# Designing a minibinder for a TetR family transcriptional regulator

The target is a TetR family transcriptional regulator from Caulobacteraceae.

Target sequence: MKSPALRVPKSRSPRKPKGQGAERREEILDAAQGLFAQKGVHAVSTRQIAEIAGISQPALYAYFATKDDIAAELCVRAFAILAERMAAARVGYTPTPENFERCLRVYIDFGLDHPDAYRVAFMLEKSVDGSFLEKTGGRPMIAGKEVFAVFVEMVGELHARGLMAGDDVMAATQSLWAGLHGLVSLLIARPEFPWIDREPLIATHVAMLRRGALK

Starting binder: DEDEDEDEEEDKKALKKAKIVKKILKGLEKLDLEEVAKNPKYIKIVDKLVKKIEDLLEAFKDNPAFRRDIRLLYFDLLQFKYKLKTAVRRAKS

Predicted structure:
């Protein structure tokens, strides 16, 4: 007799449709993302993730060997969302100060639209001993580098057109990222702070970044 | 079809240029950075490579597949330039 814990909402069909494993994988990632965002990575067990996902712990291990693998995939997924938003914003793109501001806003909108993903990928500690990247084959670093390279290119295009105030594309891009991250992380982490209205705040911040980076 | 053949040939030329820049960068990365920093010609070499990659990025603004690899090379090249400039500064202090 099948146990009640195996009341997985869906029974397996005799012939698995394409993408069914990917759907279960995404359910595990969604459960983990919520738990990690709420409690921090270190405080969450794979048992807790399996419970929220509605599967057994052994079934979870069929998809992810370790908690670090789950965290790494969440980072990769978050970076992919940002990369897709940047790609969409750059359809027909011309390097102008106005389009530069629009792309800065894309970053901010991404973080505020996906606060749990942002918290996991950009804010939470993943390992206490620095072994996270080694244990995960460097996949989050590679994916993060790929999306960061889009911003480096954006700043480089403005530099090539003589629109930058300074001369160092990498320094400007990292400084811009620090400013964007500072606003997004504070809005996510400190909702109780007496912020002014969100839209004037974001507009002011983006304008300050533009004035600092461009002529 | 004839327009596609022209675009394919331009893509092959650009890819070849990017591969050359990548090989030069990998060669530079193998050098002892503190010894390299003693010779200011290396900053000029890196600046020329950066300019070549910027030209390739402009040439391929409408080709996302090639832009991805060129962007990553641009990032690596700028990061190497930063390390080199830091090493030159240390050698003069």
């Amino acid at each position: 007799m099948k146990s009640p814990a195996l009341r997985v909402p869906k029974s397996r069909s005799p012939r698995k449709p394409k993408g069914q494993g990917a759907e279960r994988r995404e359910e595990i990632l969604d459960a983990a993302q919520g738990l990690f965002a709420q409690k921090g990575v270190h405080a969450v067990s794979t048992r807790q993730i399996a419970e929220i996902a509605g599967i057994s712990q052994p079934a979870l291990y069929a998809y992810f060997a370790t908690k670090d693998d789950i965290a790494a995939e969440l980072c990769v997924r978050a970076f992919a969302i940002l990369a897709e938003r940047m790609a969409a914003a750059r359809v027909g793109y011309t390097p102008t100060p106005e389009n530069f501001e629009r792309c800065l806003r894309v970053y901010i909108d991404f973080g505020l639209d996906h606060p749990d993903a942002y918290r996991v990928a950009f804010m939470l500690e993943k390992s206490v001993d620095g072994s996270f990247l080694e244990k995960t084959g460097g996949r989050p670093m590679i994916a993060g580098k790929e999306v960061f390279a889009v911003f480096v290119e954006m700043v480089g295009e403005l530099h090539a057109r003589g629109l930058m105030a300074g001369d160092d594309v990498m320094a400007a891009t990292q400084s811009l990222w620090a400013g964007l991250h500072g606003l997004v992380s504070l809005l996510i982490a400190r909702p109780e702070f007496p912020w002014i209205d969100r839209e004037p705040l974001i507009a002011t911040h983006v304008a300050m970044l533009r004035r600092g980076a461009l002529k | 079809d004839e327009d596609e053949d022209e675009d394919e040939e331009e893509d092959k030329k650009a890819l070849k240029k990017a591969k050359i820049v990548k090989k030069i960068l990998k060669g530079l990365e193998k050098l002892d950075l503190e010894e390299v920093a003693k010779n200011p010609k290396y900053i000029k070499i890196v600046d020329k490579l950066v300019k070549k990659i910027e030209d390739l990025l402009e040439a391929f603004k409408d080709n996302p597949a090639f832009r991805r690899d060129i962007r990553l090379l641009y990032f690596d090249l700028l990061q190497f330039k930063y390390k080199l400039k830091t090493a030159v500064r240390r050698a003069k202090s």

All structures and shifts in binding described here are computed predictions, unconfirmed by measurement.

## 1. E54L

In the model, does the binder change E54L tighten or loosen the complex?

Prediction: It loosens the complex. E54, on binder helix 3, only grazes target H159 and A160. With leucine, the binder has no reliable placement, and such slight contacts do not explain why. The starting design remains the incumbent, the best so far.

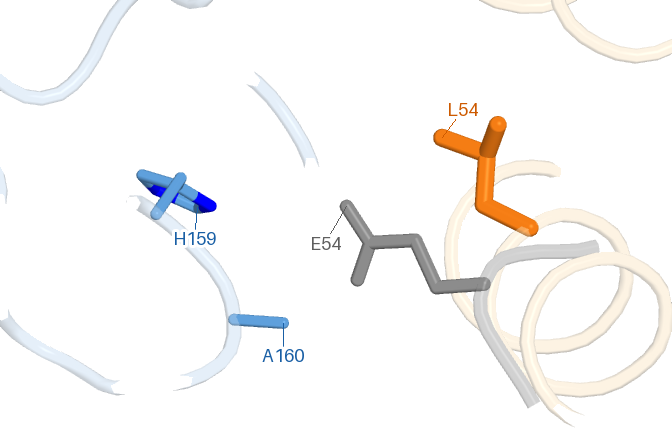
E54L overlaid on the earlier pose near target H159 and A160, with the old side chain gray, the new one orange and target residues blue. Dashes in these pictures mark polar contacts in a single prediction; only those that persist from model to model count as bonds in the text.

## 2. R67D/F75G

Is complex formation favoured or disfavoured by R67D/F75G?

Prediction: Disfavoured. On the incumbent's helix 4, R67 forms salt bridges with target E153 and E157, while F75 rests against target K145, F148, A149, V152 and M170. The variant has no dependable pose. Aspartate may repel the glutamates and glycine leaves the hydrophobic patch uncovered, but the two effects cannot be separated.

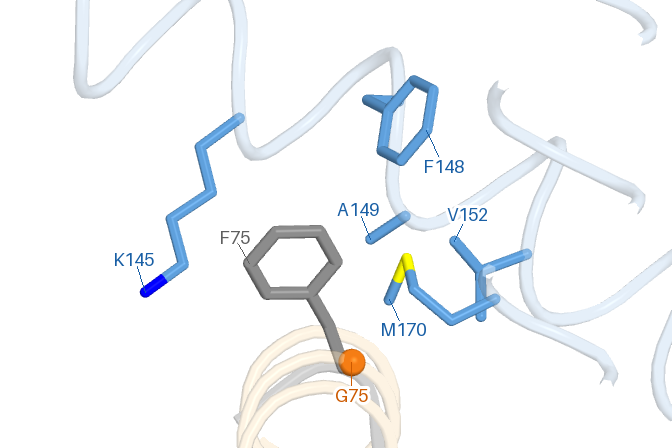
F75G beside target K145, F148, A149, V152 and M170.

## 3. R71E/F75Q

Would you keep the R71E/F75Q variant or drop it?

Prediction: Drop it; modelled binding suffers. Binder R71, also on helix 4, lies across target A149, V150 and E153 and pairs with E153's charge. The variant's placement is uncertain. Reversing that charge could be costly, as could replacing the F75 ring with a polar amide.

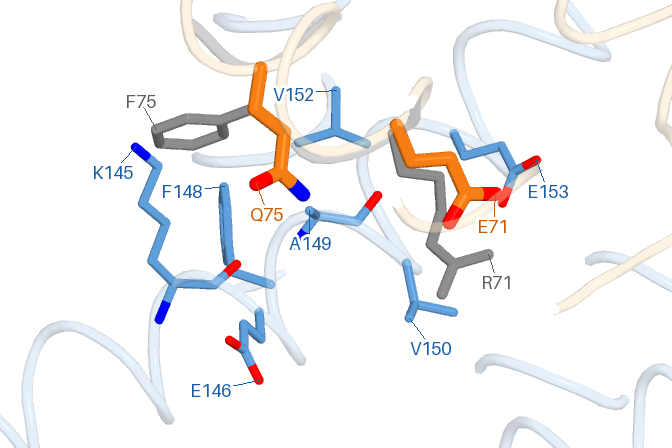
R71E/F75Q overlaid on the earlier pose, near target K145, A149, V152 and E153.

## 4. Y74L

If Y74L went into the binder, would the complex be more or less stable?

Prediction: About equally stable. From helix 4, tyrosine covers target V152, E153 and G156; leucine reaches only E153. A new salt bridge between binder K85 and target D168 may offset the loss. The incumbent keeps Y74.

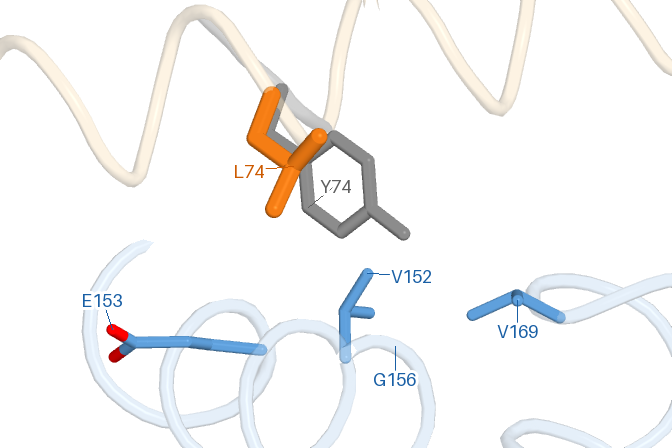
Y74L with target V152, E153, G156 and V169.

## 5. R68M

Which binds the target more tightly, the R68M variant or the incumbent?

Prediction: The incumbent does. Its R68, on helix 4, forms a salt bridge with target E146. Methionine is long but uncharged, and the model cannot place this variant with confidence, suggesting that the charge pair helps position the binder.

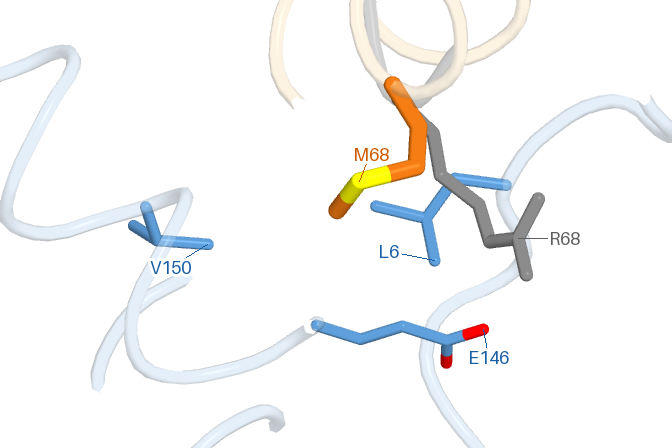
R68M with target L6, E146 and V150.

## 6. L78Y/K85Q

If we introduce L78Y/K85Q, should we expect the binder to improve?

Prediction: Yes, a large improvement is expected, and this variant becomes the incumbent. Both changes are on helix 4. L78 touches target V169 and M170, whereas Y78 lies against V152 and V169. Neither lysine nor glutamine at 85 makes a lasting contact.

The pose shifts, giving up the salt bridges from binder E58 to target R161 and from binder R67 to target E157. The larger ring may fit the valines better, but neither change is tested alone, so the credit belongs to the pair.

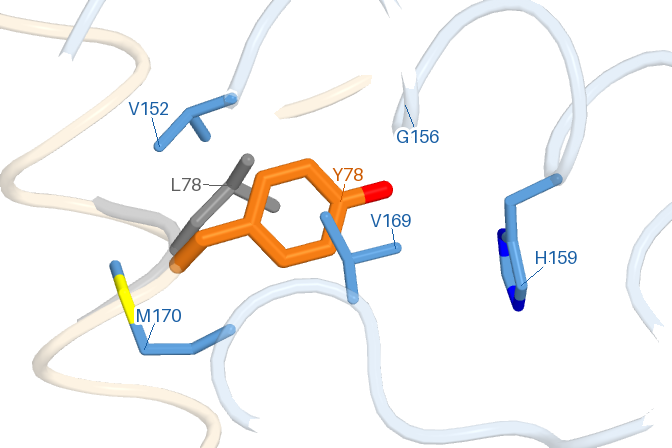
L78Y with the old binder overlaid on the new pose, near target V152, V169 and M170.

## 7. Y74M

In the model, does Y74M tighten or loosen the complex?

Prediction: It loosens the complex, so Y74 stays. Methionine retains contact with target V152 and E153 but misses G156. A flat ring may suit the surface over a glycine. However, leucine also loses that contact without a penalty in the earlier design, so the importance of Y74 may depend on the pose or on compensating contacts.

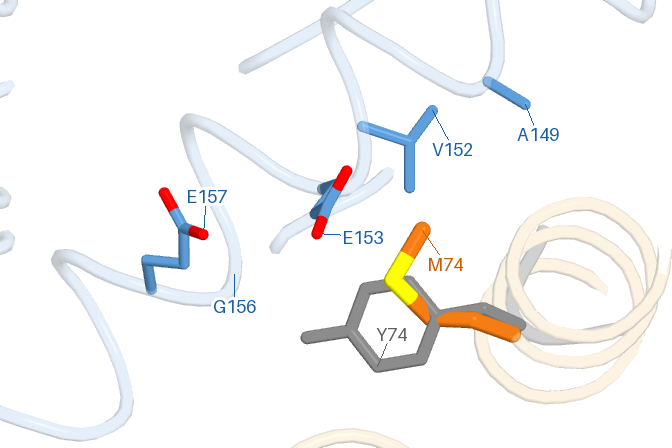
Y74M with target V152, E153 and G156.

## 8. R71S

Is complex formation favoured or disfavoured by R71S?

Prediction: Strongly disfavoured. Serine manages a hydrogen bond to target E153 but loses the salt bridge and the packing against A149, V150 and E153. Arginine probably does two jobs here: its long stem covers nonpolar surface while its tip meets the acid.

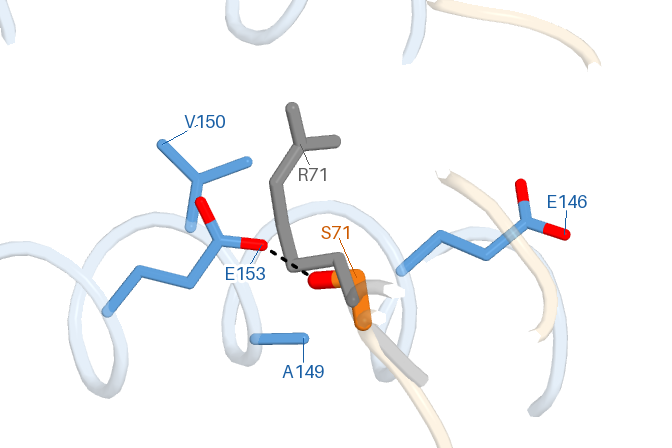
R71S with target E146, A149, V150 and E153.

## 9. R67Y

Would you keep the R67Y variant or drop it?

Prediction: Either way; modelled binding hardly shifts, and the incumbent stands. Binder R67 pairs with target E153 but also sits near the positive target R90. Tyrosine avoids that like charge, leaning on E153 and hydrogen bonding to it, while binder Y74 slips off target V152. Gains and losses seem to cancel.

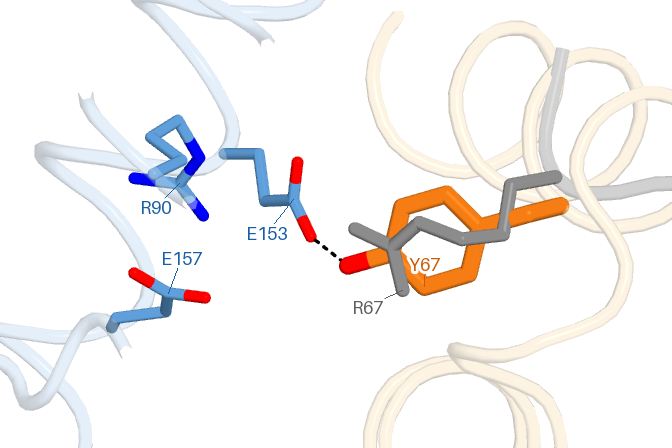
R67Y with target R90, E153 and E157.

## 10. L15A

With L15A in the binder, would the complex be more or less stable?

Prediction: About equally stable. Position 15 is on helix 1, and neither leucine nor alanine there touches the target consistently, which probably explains the indifference. L15 is retained.

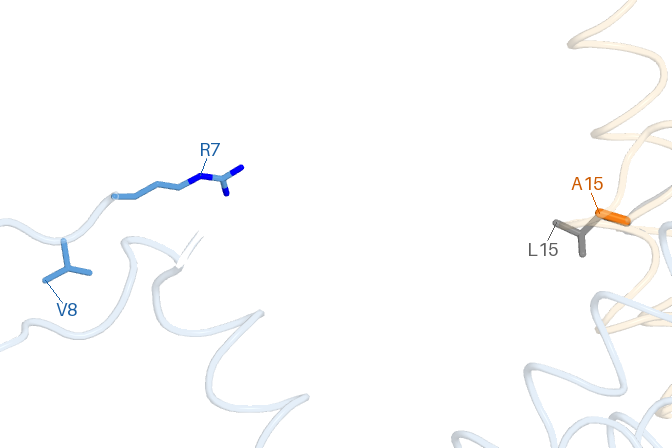
L15A with target R7 and V8.

## 11. D11E/R71A

Which binds more tightly, the D11E/R71A variant or the incumbent?

Prediction: The incumbent, by a wide margin; the variant finds no trustworthy pose. Binder D11, on helix 1, has no regular target partner, whereas alanine at 71 lacks both the reach to cover target A149 and V150 and the charge to pair with E153. Given the R71S result, R71A is the likelier cause, though it is not isolated here.

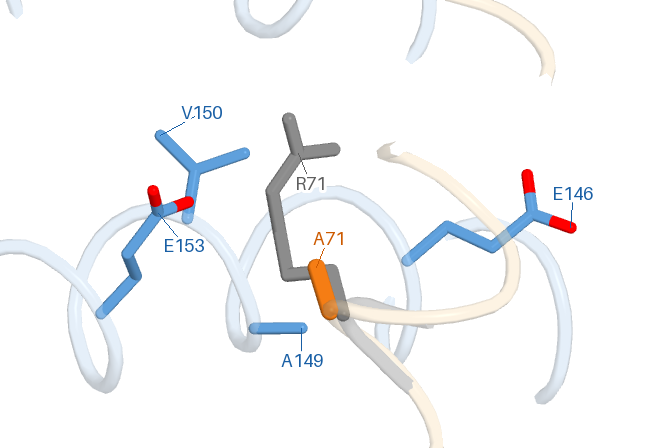
R71A with target E146, A149, V150 and E153.

## 12. Y82H

If we introduce Y82H, should we expect the binder to improve?

Prediction: Yes, improvement is expected, and Y82H joins the incumbent. Y82, on helix 4, rests against D168 in a target loop. Histidine keeps that contact and adds a hydrogen bond to D168, while binder Q85 gains one to the backbone of target D167. The smaller ring may bring its donor into better register with the loop.

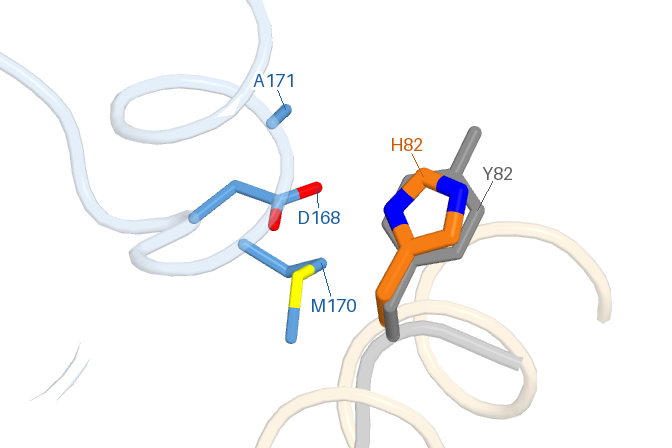
Y82H with target D168, M170 and A171.

## 13. E58R/K61R

In the model, does E58R/K61R tighten or loosen the complex?

Prediction: Neither; the complex is about as tight, and the incumbent stays. Position 58, on helix 3, makes no persistent contact before or after. K61, in a binder loop, brushes target Y93, and arginine there has no stable partner. A salt bridge appears between binder R89 and target D168 without evident benefit.

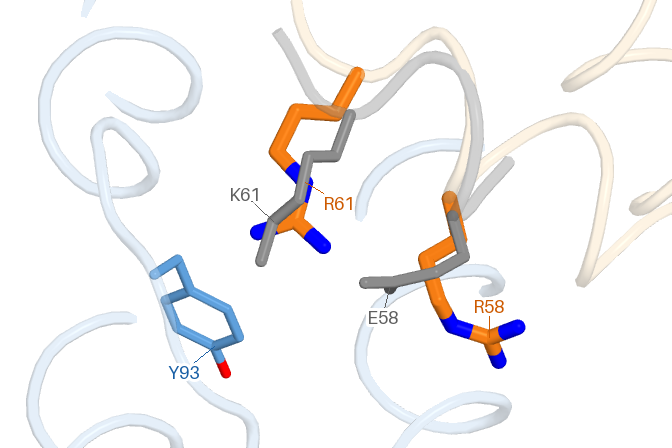
E58R/K61R with target Y93.

## 14. L57A

Is complex formation favoured or disfavoured by L57A?

Prediction: Strongly disfavoured. From helix 3, L57 presses on target E153, which alanine scarcely reaches. The losses spread: binder R71 and F75 come off target A149, and binder Y74 comes off G156. Leucine's bulk therefore appears to support the seating of helix 4 as well as making its own contact.

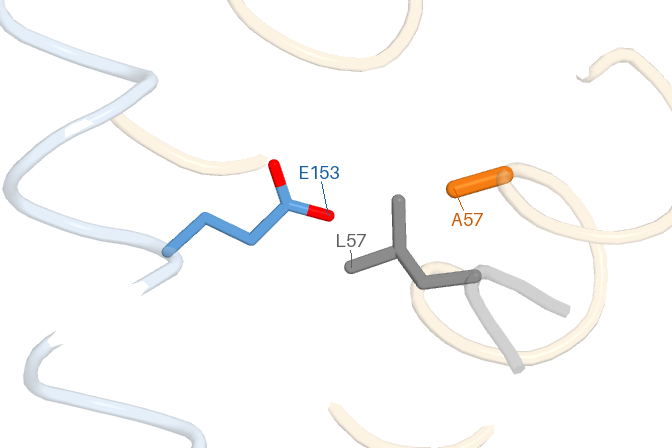
L57A with target E153.

## 15. R67K

Would you keep the R67K variant or drop it?

Prediction: Either way; modelled binding is about the same, so R67 remains. Lysine preserves the salt bridge to target E153 and is no longer close to target R90. Together with R67Y, this suggests that the position accepts different partners for E153 and that the nearby like charge costs little.

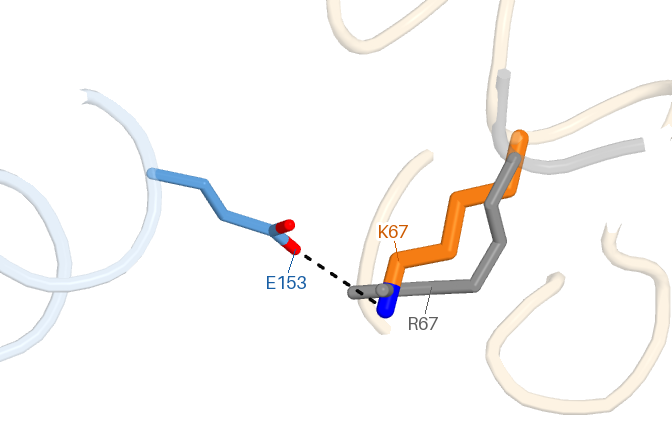
R67K with target E153.

## 16. L72I

If L72I went into the binder, would the complex be more or less stable?

Prediction: About equally stable, and L72 is kept. On helix 4, both isomers lie against target K145 and E146. The nonpolar stems of those residues seem to accept either branching pattern.

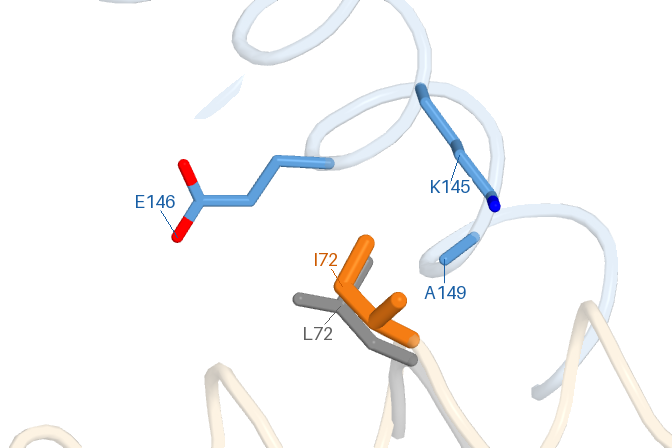
L72I with target K145, E146 and A149.

## The final design and what the target wants

The best design carries L78Y/Y82H/K85Q. It is predicted to bind far better than the starting design, with a confidently modelled interface.

Final binder: DEDEDEDEEEDKKALKKAKIVKKILKGLEKLDLEEVAKNPKYIKIVDKLVKKIEDLLEAFKDNPAFRRDIRLLYFDLYQFKHKLQTAVRRAKS

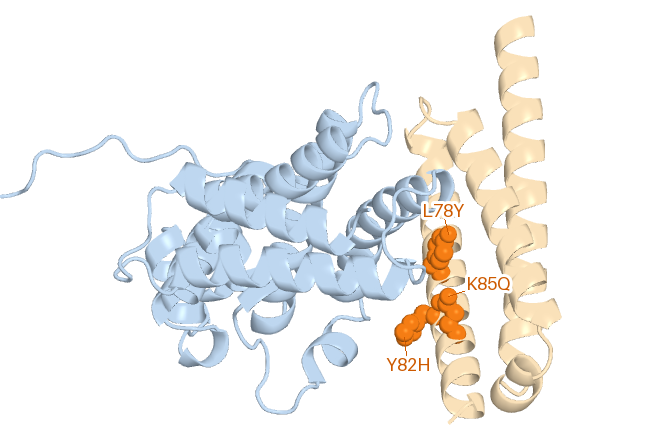
The final complex, with the target pale blue, the binder pale orange and side chains that differ from the start as orange spheres.

The predictions favour an interface carried by binder helix 4, with a bulky hydrophobic residue at 57 supporting it from helix 3. Positions 71 and 68 call for long, positive side chains to meet target E153 and E146, while binder D76 pairs with target K145.

Aromatic rings suit the surface around target V152. Binder F75 spans F148, A149, V152 and M170, though it is never changed alone. Y78 covers V152 and V169, and Y74 reaches G156, with mixed evidence on how much it is needed. At the target's D167 and D168 loop, the models favour hydrogen bond donors, supplied by binder H82 and Q85.

There is more freedom at binder position 67, where arginine, lysine and tyrosine fare alike, and at 72, which takes leucine or isoleucine. The predictions argue against shortening L57 or R71 and against leucine at 54 or methionine at 68 or 74. On the weaker evidence of paired changes, they also discourage acids at 67 or 71, facing the target's glutamates, and removal of the ring at 75.